# Editing a nanobody against a bacterial NifU family protein

Target, a bacterial NifU family protein: MKEQLIDLNDHMATIEQRVLEVLHNVNWMLEAHDSSAELIEVNGNTVIIRCIGACADCETDCVGVAFQERMPDIELILQ

Starting nanobody, numbered sequentially: EVQLQASGGGLVQAGGSLRLSCAASRSISGFLFMGWYRQAPGKQRELVASIFRRGSTQYPDSVKGRFAISRDNAENTVYLQMNSLKPEDTAVYYCNTGTAEEGEFWGQGTQVTVSS

The two are predicted to dock like this:
Amino acid sequence: MKEQLIDLNDHMATIEQRVLEVLHNVNWMLEAHDSSAELIEVNGNTVIIRCIGACADCETDCVGVAFQERMPDIELILQ
Amino acid sequence: EVQLQASGGGLVQAGGSLRLSCAASRSISGFLFMGWYRQAPGKQRELVASIFRRGSTQYPDSVKGRFAISRDNAENTVYLQMNSLKPEDTAVYYCNTGTAEEGEFWGQGTQVTVSS
């Protein structure tokens, strides 16, 4: 029981932690374009991220590409 | 660990042109973004040109129409063409880039001085 709960928590924490690390690694260029991205939800392997700001290329060419490279197994939804 | 070297700066009269180069120690085709920044004494560093992996570019109003960023993946080099230079363009110019795994890297700067 405890091992299964730890595995579920580790899985969710691992996905969320990996998401936050990717967002951290791209934040420098988002900020340079007066933009930001925030994690909205992790639901299984589905990750919802909201992109904020005027930089449309930051959403697709940085956030989208970064997640394709670092986390290709998730389903990414950019809002 | 990416090494970036900016070069091509110098002294130029107002109205003139310069082309800066930023040579990278590895292939630039994998970078998410490449940018040129400048910093004048006593001022905050500012972004003056951006090129994204898919080739789109962005510029602040202060340089739009005068500066053009480009890249040559075969030479692992990013360029900044600066036209119609003004004394207020005087600054040290830096290039920067980053990857999703490693984050941000900065190069050494090159001095641009525009005399009136």

All structures were predicted, and effects on binding were computed from them rather than measured.

## Round 1

The binder received arginine in place of Phe52 and asparagine in place of Gln58, both in CDR2. Phe52 had rested against target Met29, His33, Asp57, Cys58 and Asp61, while Gln58 hydrogen-bonded to Asp57. The pair was predicted to weaken binding greatly. No reliable pose emerged, perhaps because a charged side chain replaced a well-packed ring.

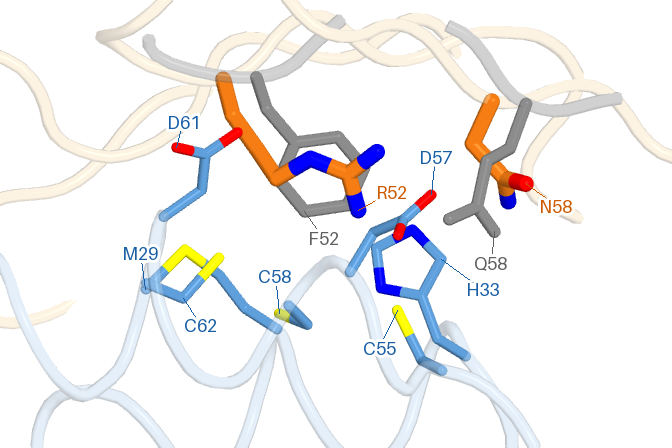
Arginine in place of Phe52 and asparagine in place of Gln58 near target His33 and Asp57, with old side chains gray, new ones orange and target residues blue. Here and below, any dashes link polar atoms that lie close in one sampled model; the discussion ignores those that don't recur across predictions.

## Round 2

Tyrosine went in place of both Phe52 and Arg54, which had each touched target Asp61, the arginine through a salt bridge. The calculation strongly disfavored this. The binder could not be placed with confidence, and either the added hydroxyl at 52 or the lost charge at 54 might have been responsible.

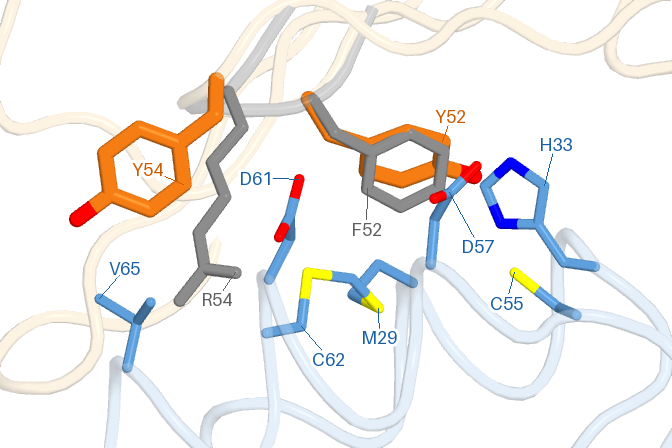
Tyrosines in place of Phe52 and Arg54, overlaid on the earlier pose near target His33 and Asp61.

## Round 3

Arginine was tried in place of Gly103, a CDR3 residue that only grazed target Asn25 and Trp28. The predicted effect was negative. The pose became uncertain, suggesting that the loop needed glycine's small size or flexibility.

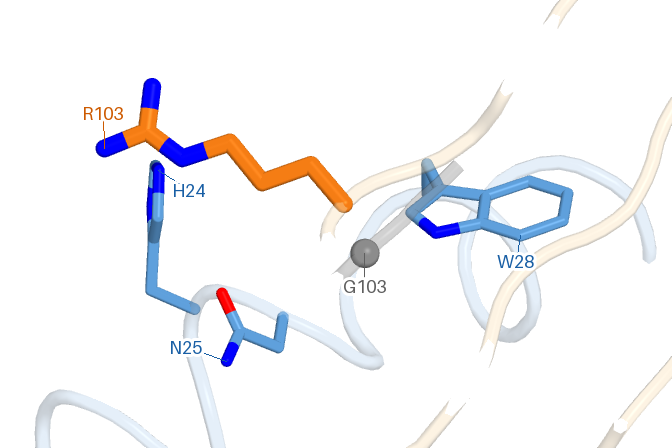
Arginine in place of Gly103 near target Asn25 and Trp28.

## Round 4

The edits were glutamine in place of Phe33 in CDR1 and aspartate in place of Glu102 in CDR3. Phe33 had lain against target Trp28, Met29 and His33, and Glu102 had brushed Asn25. Predicted binding was about unchanged, and neither edit was kept. Both new residues retained those contacts, so a ring at 33 seemed dispensable, although binder Phe52 lost target Asp57 and Cys58, and binder Ser56 lost its hydrogen bond to Asp57.

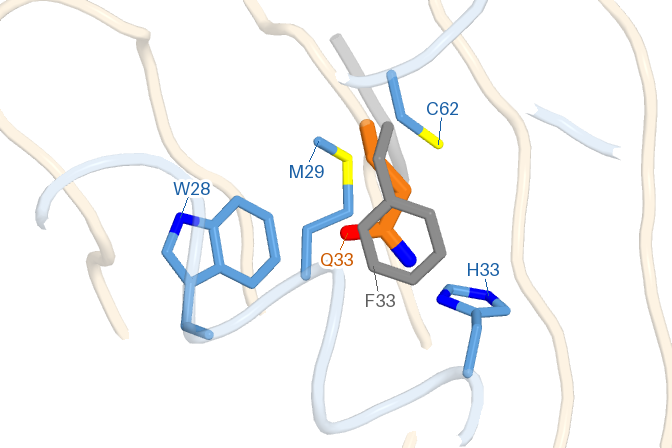
Glutamine in place of Phe33 near target Trp28, Met29 and His33.

## Round 5

Tryptophan in place of Leu32 was paired with methionine in place of Gln58. The CDR1 leucine had covered target Val65 and Ala66, and the glutamine had bonded to Asp57. The calculation disfavored the pair. With no dependable pose, crowding at 32 and a missing polar contact at 58 both remained plausible causes.

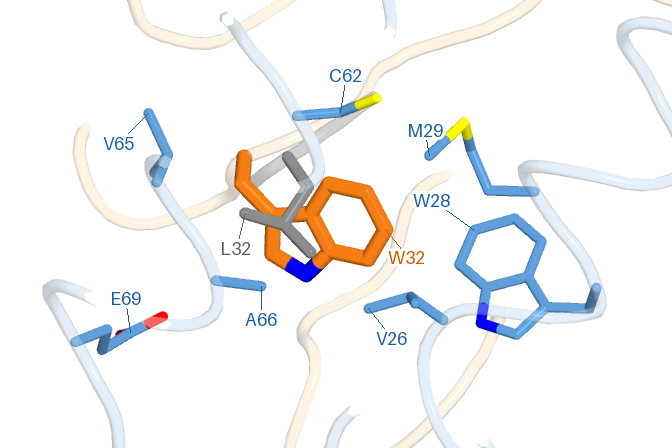
Tryptophan in place of Leu32 near target Val65 and Ala66.

## Round 6

CDR3 took valine in place of Glu101 and glycine in place of Glu104. Glu101 had touched target Arg70 and made a backbone hydrogen bond with Asn25, while Glu104 leaned on target Trp28. Binding was predicted to weaken. Val101 still met Arg70 without the Asn25 bond, Gly104 hardly reached Trp28, and binder Phe52 lost target Met29. These losses probably loosened the interface together.

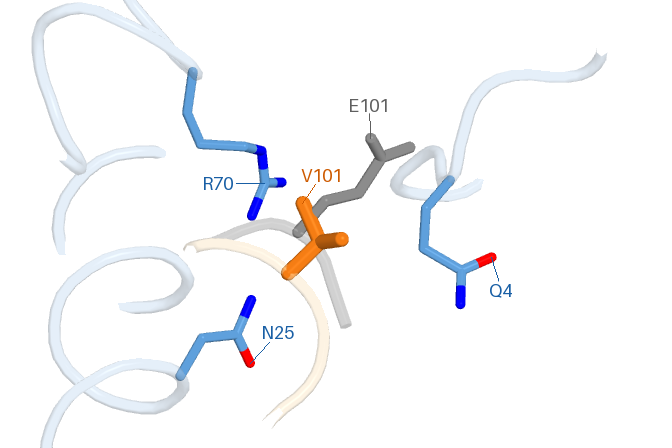
Valine in place of Glu101 near target Asn25 and Arg70.

## Round 7

This round put alanine in place of Leu32, which had contacted target Val65 and Ala66, and leucine in place of Thr97, a CDR3 residue that skimmed target Trp28. The predicted effect was negative. No pose was trustworthy, but alanine may have been too short to cover the hydrophobic patch.

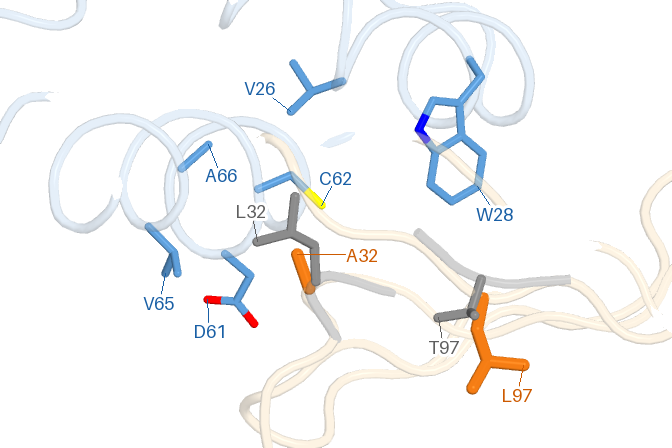
Alanine in place of Leu32 and leucine in place of Thr97, overlaid on the earlier pose near target Trp28, Val65 and Ala66.

## Round 8

Methionine in place of Leu32 came with phenylalanine in place of Asn96. The leucine had sat on target Val65 and Ala66, the CDR3 asparagine on Trp28. The combination was disfavored by the calculation. Yet Met32 kept its partners and added target Val26, Met29 and Cys62, and Phe96 still met Trp28, so the contacts did not explain the result.

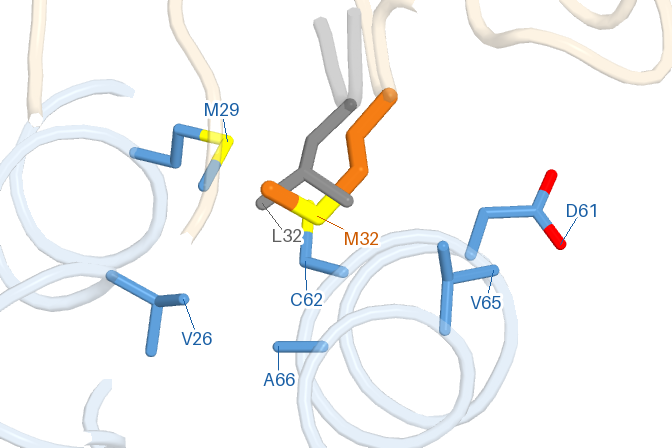
Methionine in place of Leu32 near target Val26, Met29, Val65 and Ala66.

## Round 9

Proline went in place of Gly98, which lay in CDR3 at the edge of target Trp28. It was predicted to weaken binding sharply. The complex had no convincing pose, possibly because proline forbade a backbone shape that glycine allowed.

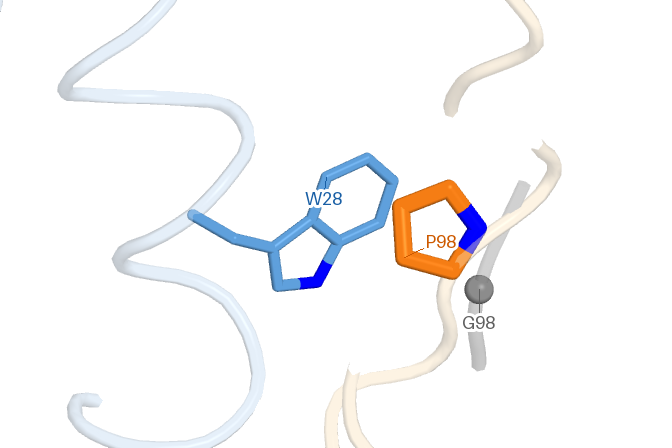
Proline in place of Gly98, overlaid on the earlier pose near target Trp28.

## Round 10

Methionine was tried in place of Phe33, the ring against target Trp28, Met29 and His33. The edit was predicted to strengthen binding and entered the working design. Met33 kept the same partners, while binder Gln58 gained contact with target His33 and binder Phe52 lost Met29. A flexible nonpolar chain may have fitted this helical surface better than a rigid ring.

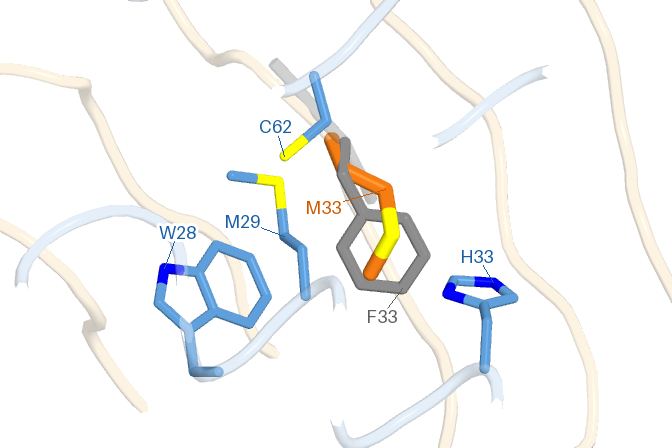
Methionine in place of Phe33 near target Trp28, Met29 and His33.

## Round 11

The working design received lysine in place of Met33 and asparagine in place of Ser50. Met33 had touched target Trp28, Met29 and His33, and Ser50 in CDR2 had hydrogen-bonded to that histidine. The predicted effect was strongly negative. No firm pose was found; a buried charge at 33 or extra bulk at 50 could have been the cause.

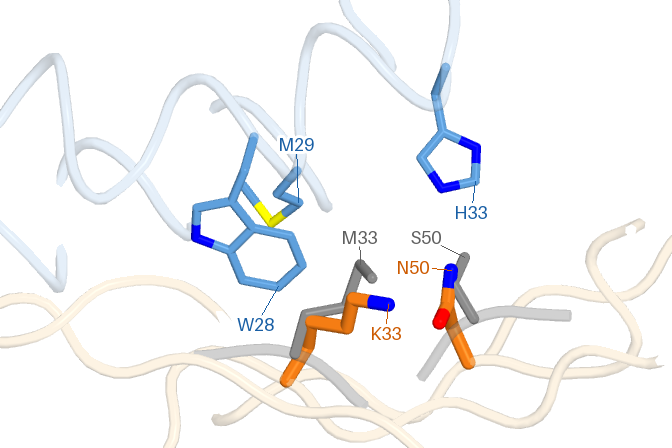
Lysine in place of Met33 and asparagine in place of Ser50 near target Trp28, Met29 and His33.

## Round 12

The sole edit was glutamine in place of Ser50, the hydrogen-bond partner of target His33. The calculation disfavored it heavily. Gln50 kept the bond and binder Gln58 added another to His33, but framework Leu47 lost its packing with target Ala32 and His33. The longer side chain probably held those surfaces apart.

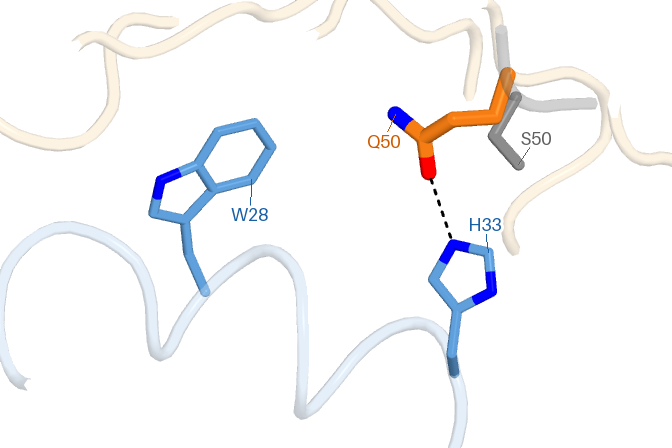
Glutamine in place of Ser50 near target Trp28 and His33.

## Round 13

Leucine in place of Gly98 accompanied aspartate in place of Glu101. The glycine had grazed target Trp28, and the glutamate had engaged Asn25 and Arg70. Binding was predicted to weaken greatly. The pose was unreliable; as with proline, losing Gly98 may have distorted CDR3, though the shorter acid could also have contributed.

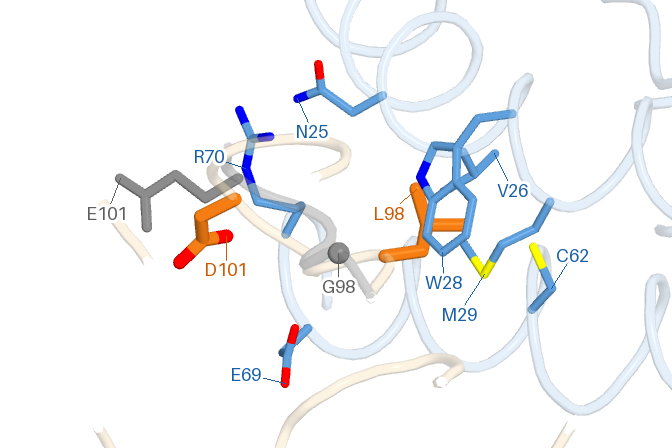
Leucine in place of Gly98 and aspartate in place of Glu101, overlaid on the earlier pose near target Asn25, Trp28 and Arg70.

## Round 14

Tyrosine went in place of Gln58, which had touched target His33 and hydrogen-bonded to Asp57. The predicted effect was neutral, and the working design kept glutamine. Tyr58 still met His33, but neither it nor binder Ser56 bonded to Asp57. Either those bonds mattered little or the ring's packing compensated.

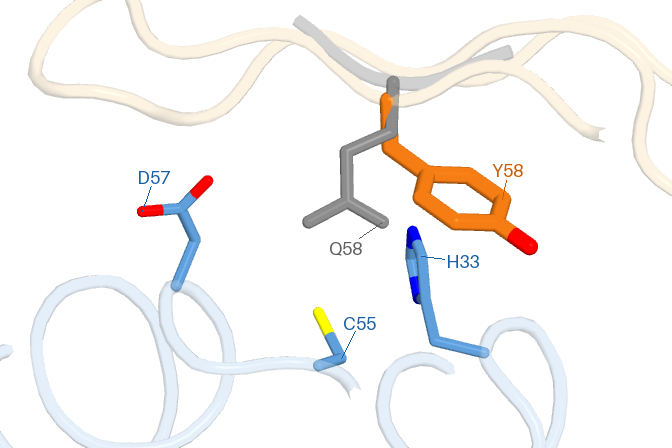
Tyrosine in place of Gln58 near target His33 and Asp57.

## Round 15

The edits were isoleucine in place of Phe52 and arginine in place of Thr99. The ring had contacted target His33, Asp57, Cys58 and Asp61, whereas the CDR3 threonine scarcely reached Asn25. The pair was strongly disfavored by the calculation. No credible pose resulted; isoleucine may have filled the ring's space poorly, but its effect could not be separated from arginine's.

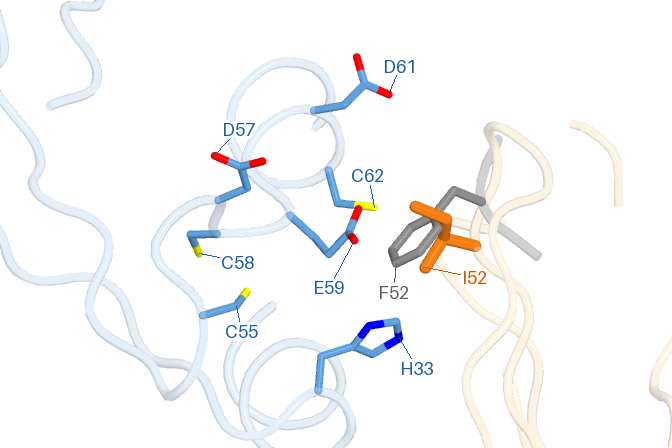
Isoleucine in place of Phe52 near target His33, Asp57, Cys58 and Asp61.

## Round 16

Tyrosine alone was tried in place of Phe52, amid target His33, Asp57, Cys58 and Asp61. It was predicted to weaken binding. Tyr52 hydrogen-bonded to His33 and touched Asp61 and Cys62, but binder Ser56 and Gln58 lost their bonds to Asp57. Target Val65 also traded binder Leu32 for Arg54. Accommodating the hydroxyl apparently shifted the surrounding interface.

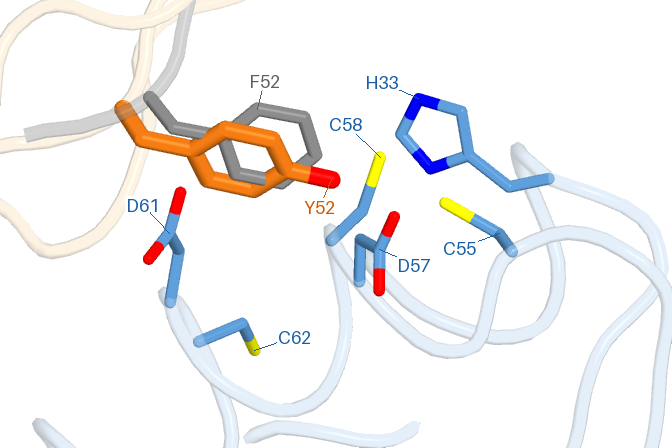
Tyrosine in place of Phe52 near target His33, Asp57, Asp61 and Cys62.

## Round 17

Tyrosine in place of Phe52 was combined with asparagine in place of Thr97. The ring had spanned target His33 and the helix bearing Asp61, and the threonine had brushed Trp28. The predicted effect was large and negative. Tyr52 bonded to His33 and touched target Met29, Thr60 and Asp61; binder Gln58 switched its bond to His33, and Ser56 again lost Asp57. Asn97 still only brushed Trp28, so any added penalty may have arisen within CDR3.

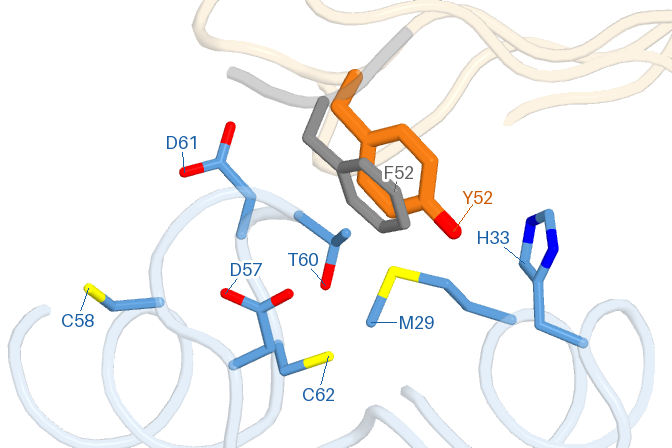
Tyrosine in place of Phe52 near target Met29, His33, Thr60 and Asp61.

## Round 18

Threonine in place of Ser29 came with isoleucine in place of Arg53. The CDR1 serine had made no lasting target contact, while the CDR2 arginine had touched target Val65 and formed a salt bridge with Glu69. The calculation favored the pair, and both were kept. Ile53 lay against target Asp61 and Val65, binder Phe52 gained Cys62, and binder Ser56 lost a hydrogen bond to Asp61. Thr29 also lacked steady contact, so compact packing at 53 was the likelier cause, though neither edit was tested alone.

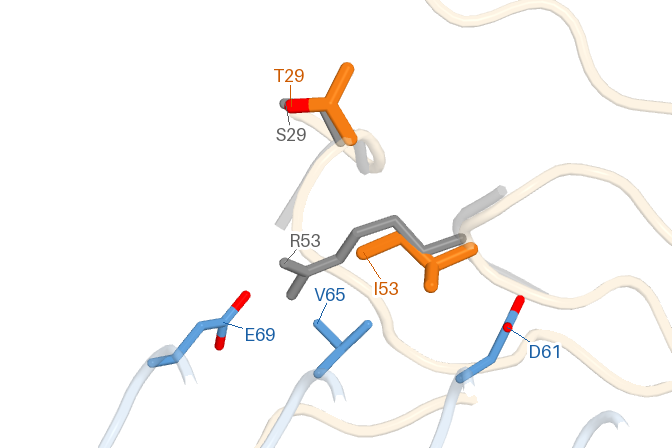
Isoleucine in place of Arg53 and threonine in place of Ser29, with target Asp61, Val65 and Glu69.

## The final design and what the predictions favored

Best design overall: EVQLQASGGGLVQAGGSLRLSCAASRSITGFLMMGWYRQAPGKQRELVASIFIRGSTQYPDSVKGRFAISRDNAENTVYLQMNSLKPEDTAVYYCNTGTAEEGEFWGQGTQVTVSS

It carried Thr29, Met33 and Ile53, had a confidently modelled interface, and was predicted to bind far better than the start.

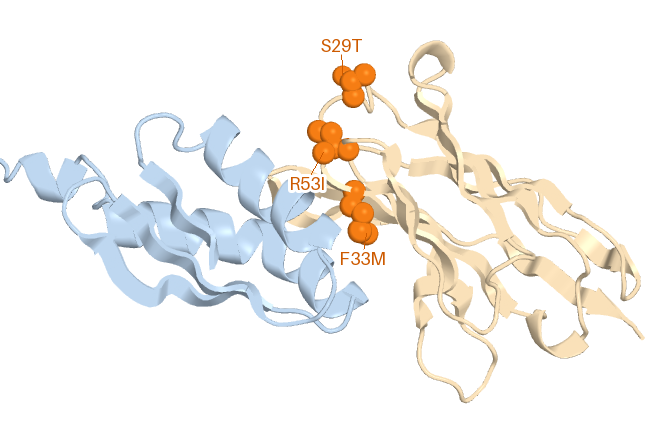
The final complex, with the target pale blue, the binder pale orange and the changed side chains as orange spheres.

The predictions favored close nonpolar packing on the target's helices: methionine at binder position 33 against Trp28, Met29 and His33, phenylalanine at 52 between His33 and the Asp61 helix, and leucine at 32 against Val65 and Ala66. Isoleucine at 53, together with Thr29, was preferred to a salt-bridging arginine. A small serine at 50 bonded to target His33 while apparently leaving room for binder Leu47 to pack.

Around this core, binder Arg54 bonded to target Asp61, and binder Ser56 and Gln58 to Asp57, although tyrosine was tolerated at 58. In CDR3, Ala100 and Glu101 held target Asn25 and Arg70, while binder Asn96 and Glu104 met Trp28.

The calculations disfavored tyrosine at 52, glutamine at 50 and the tested replacements of Gly98 and Gly103. Paired edits also argued, less directly, against positive charge at 33 or 52 and against replacing Leu32. Extra contacts or hydrogen bonds did not by themselves improve predicted binding.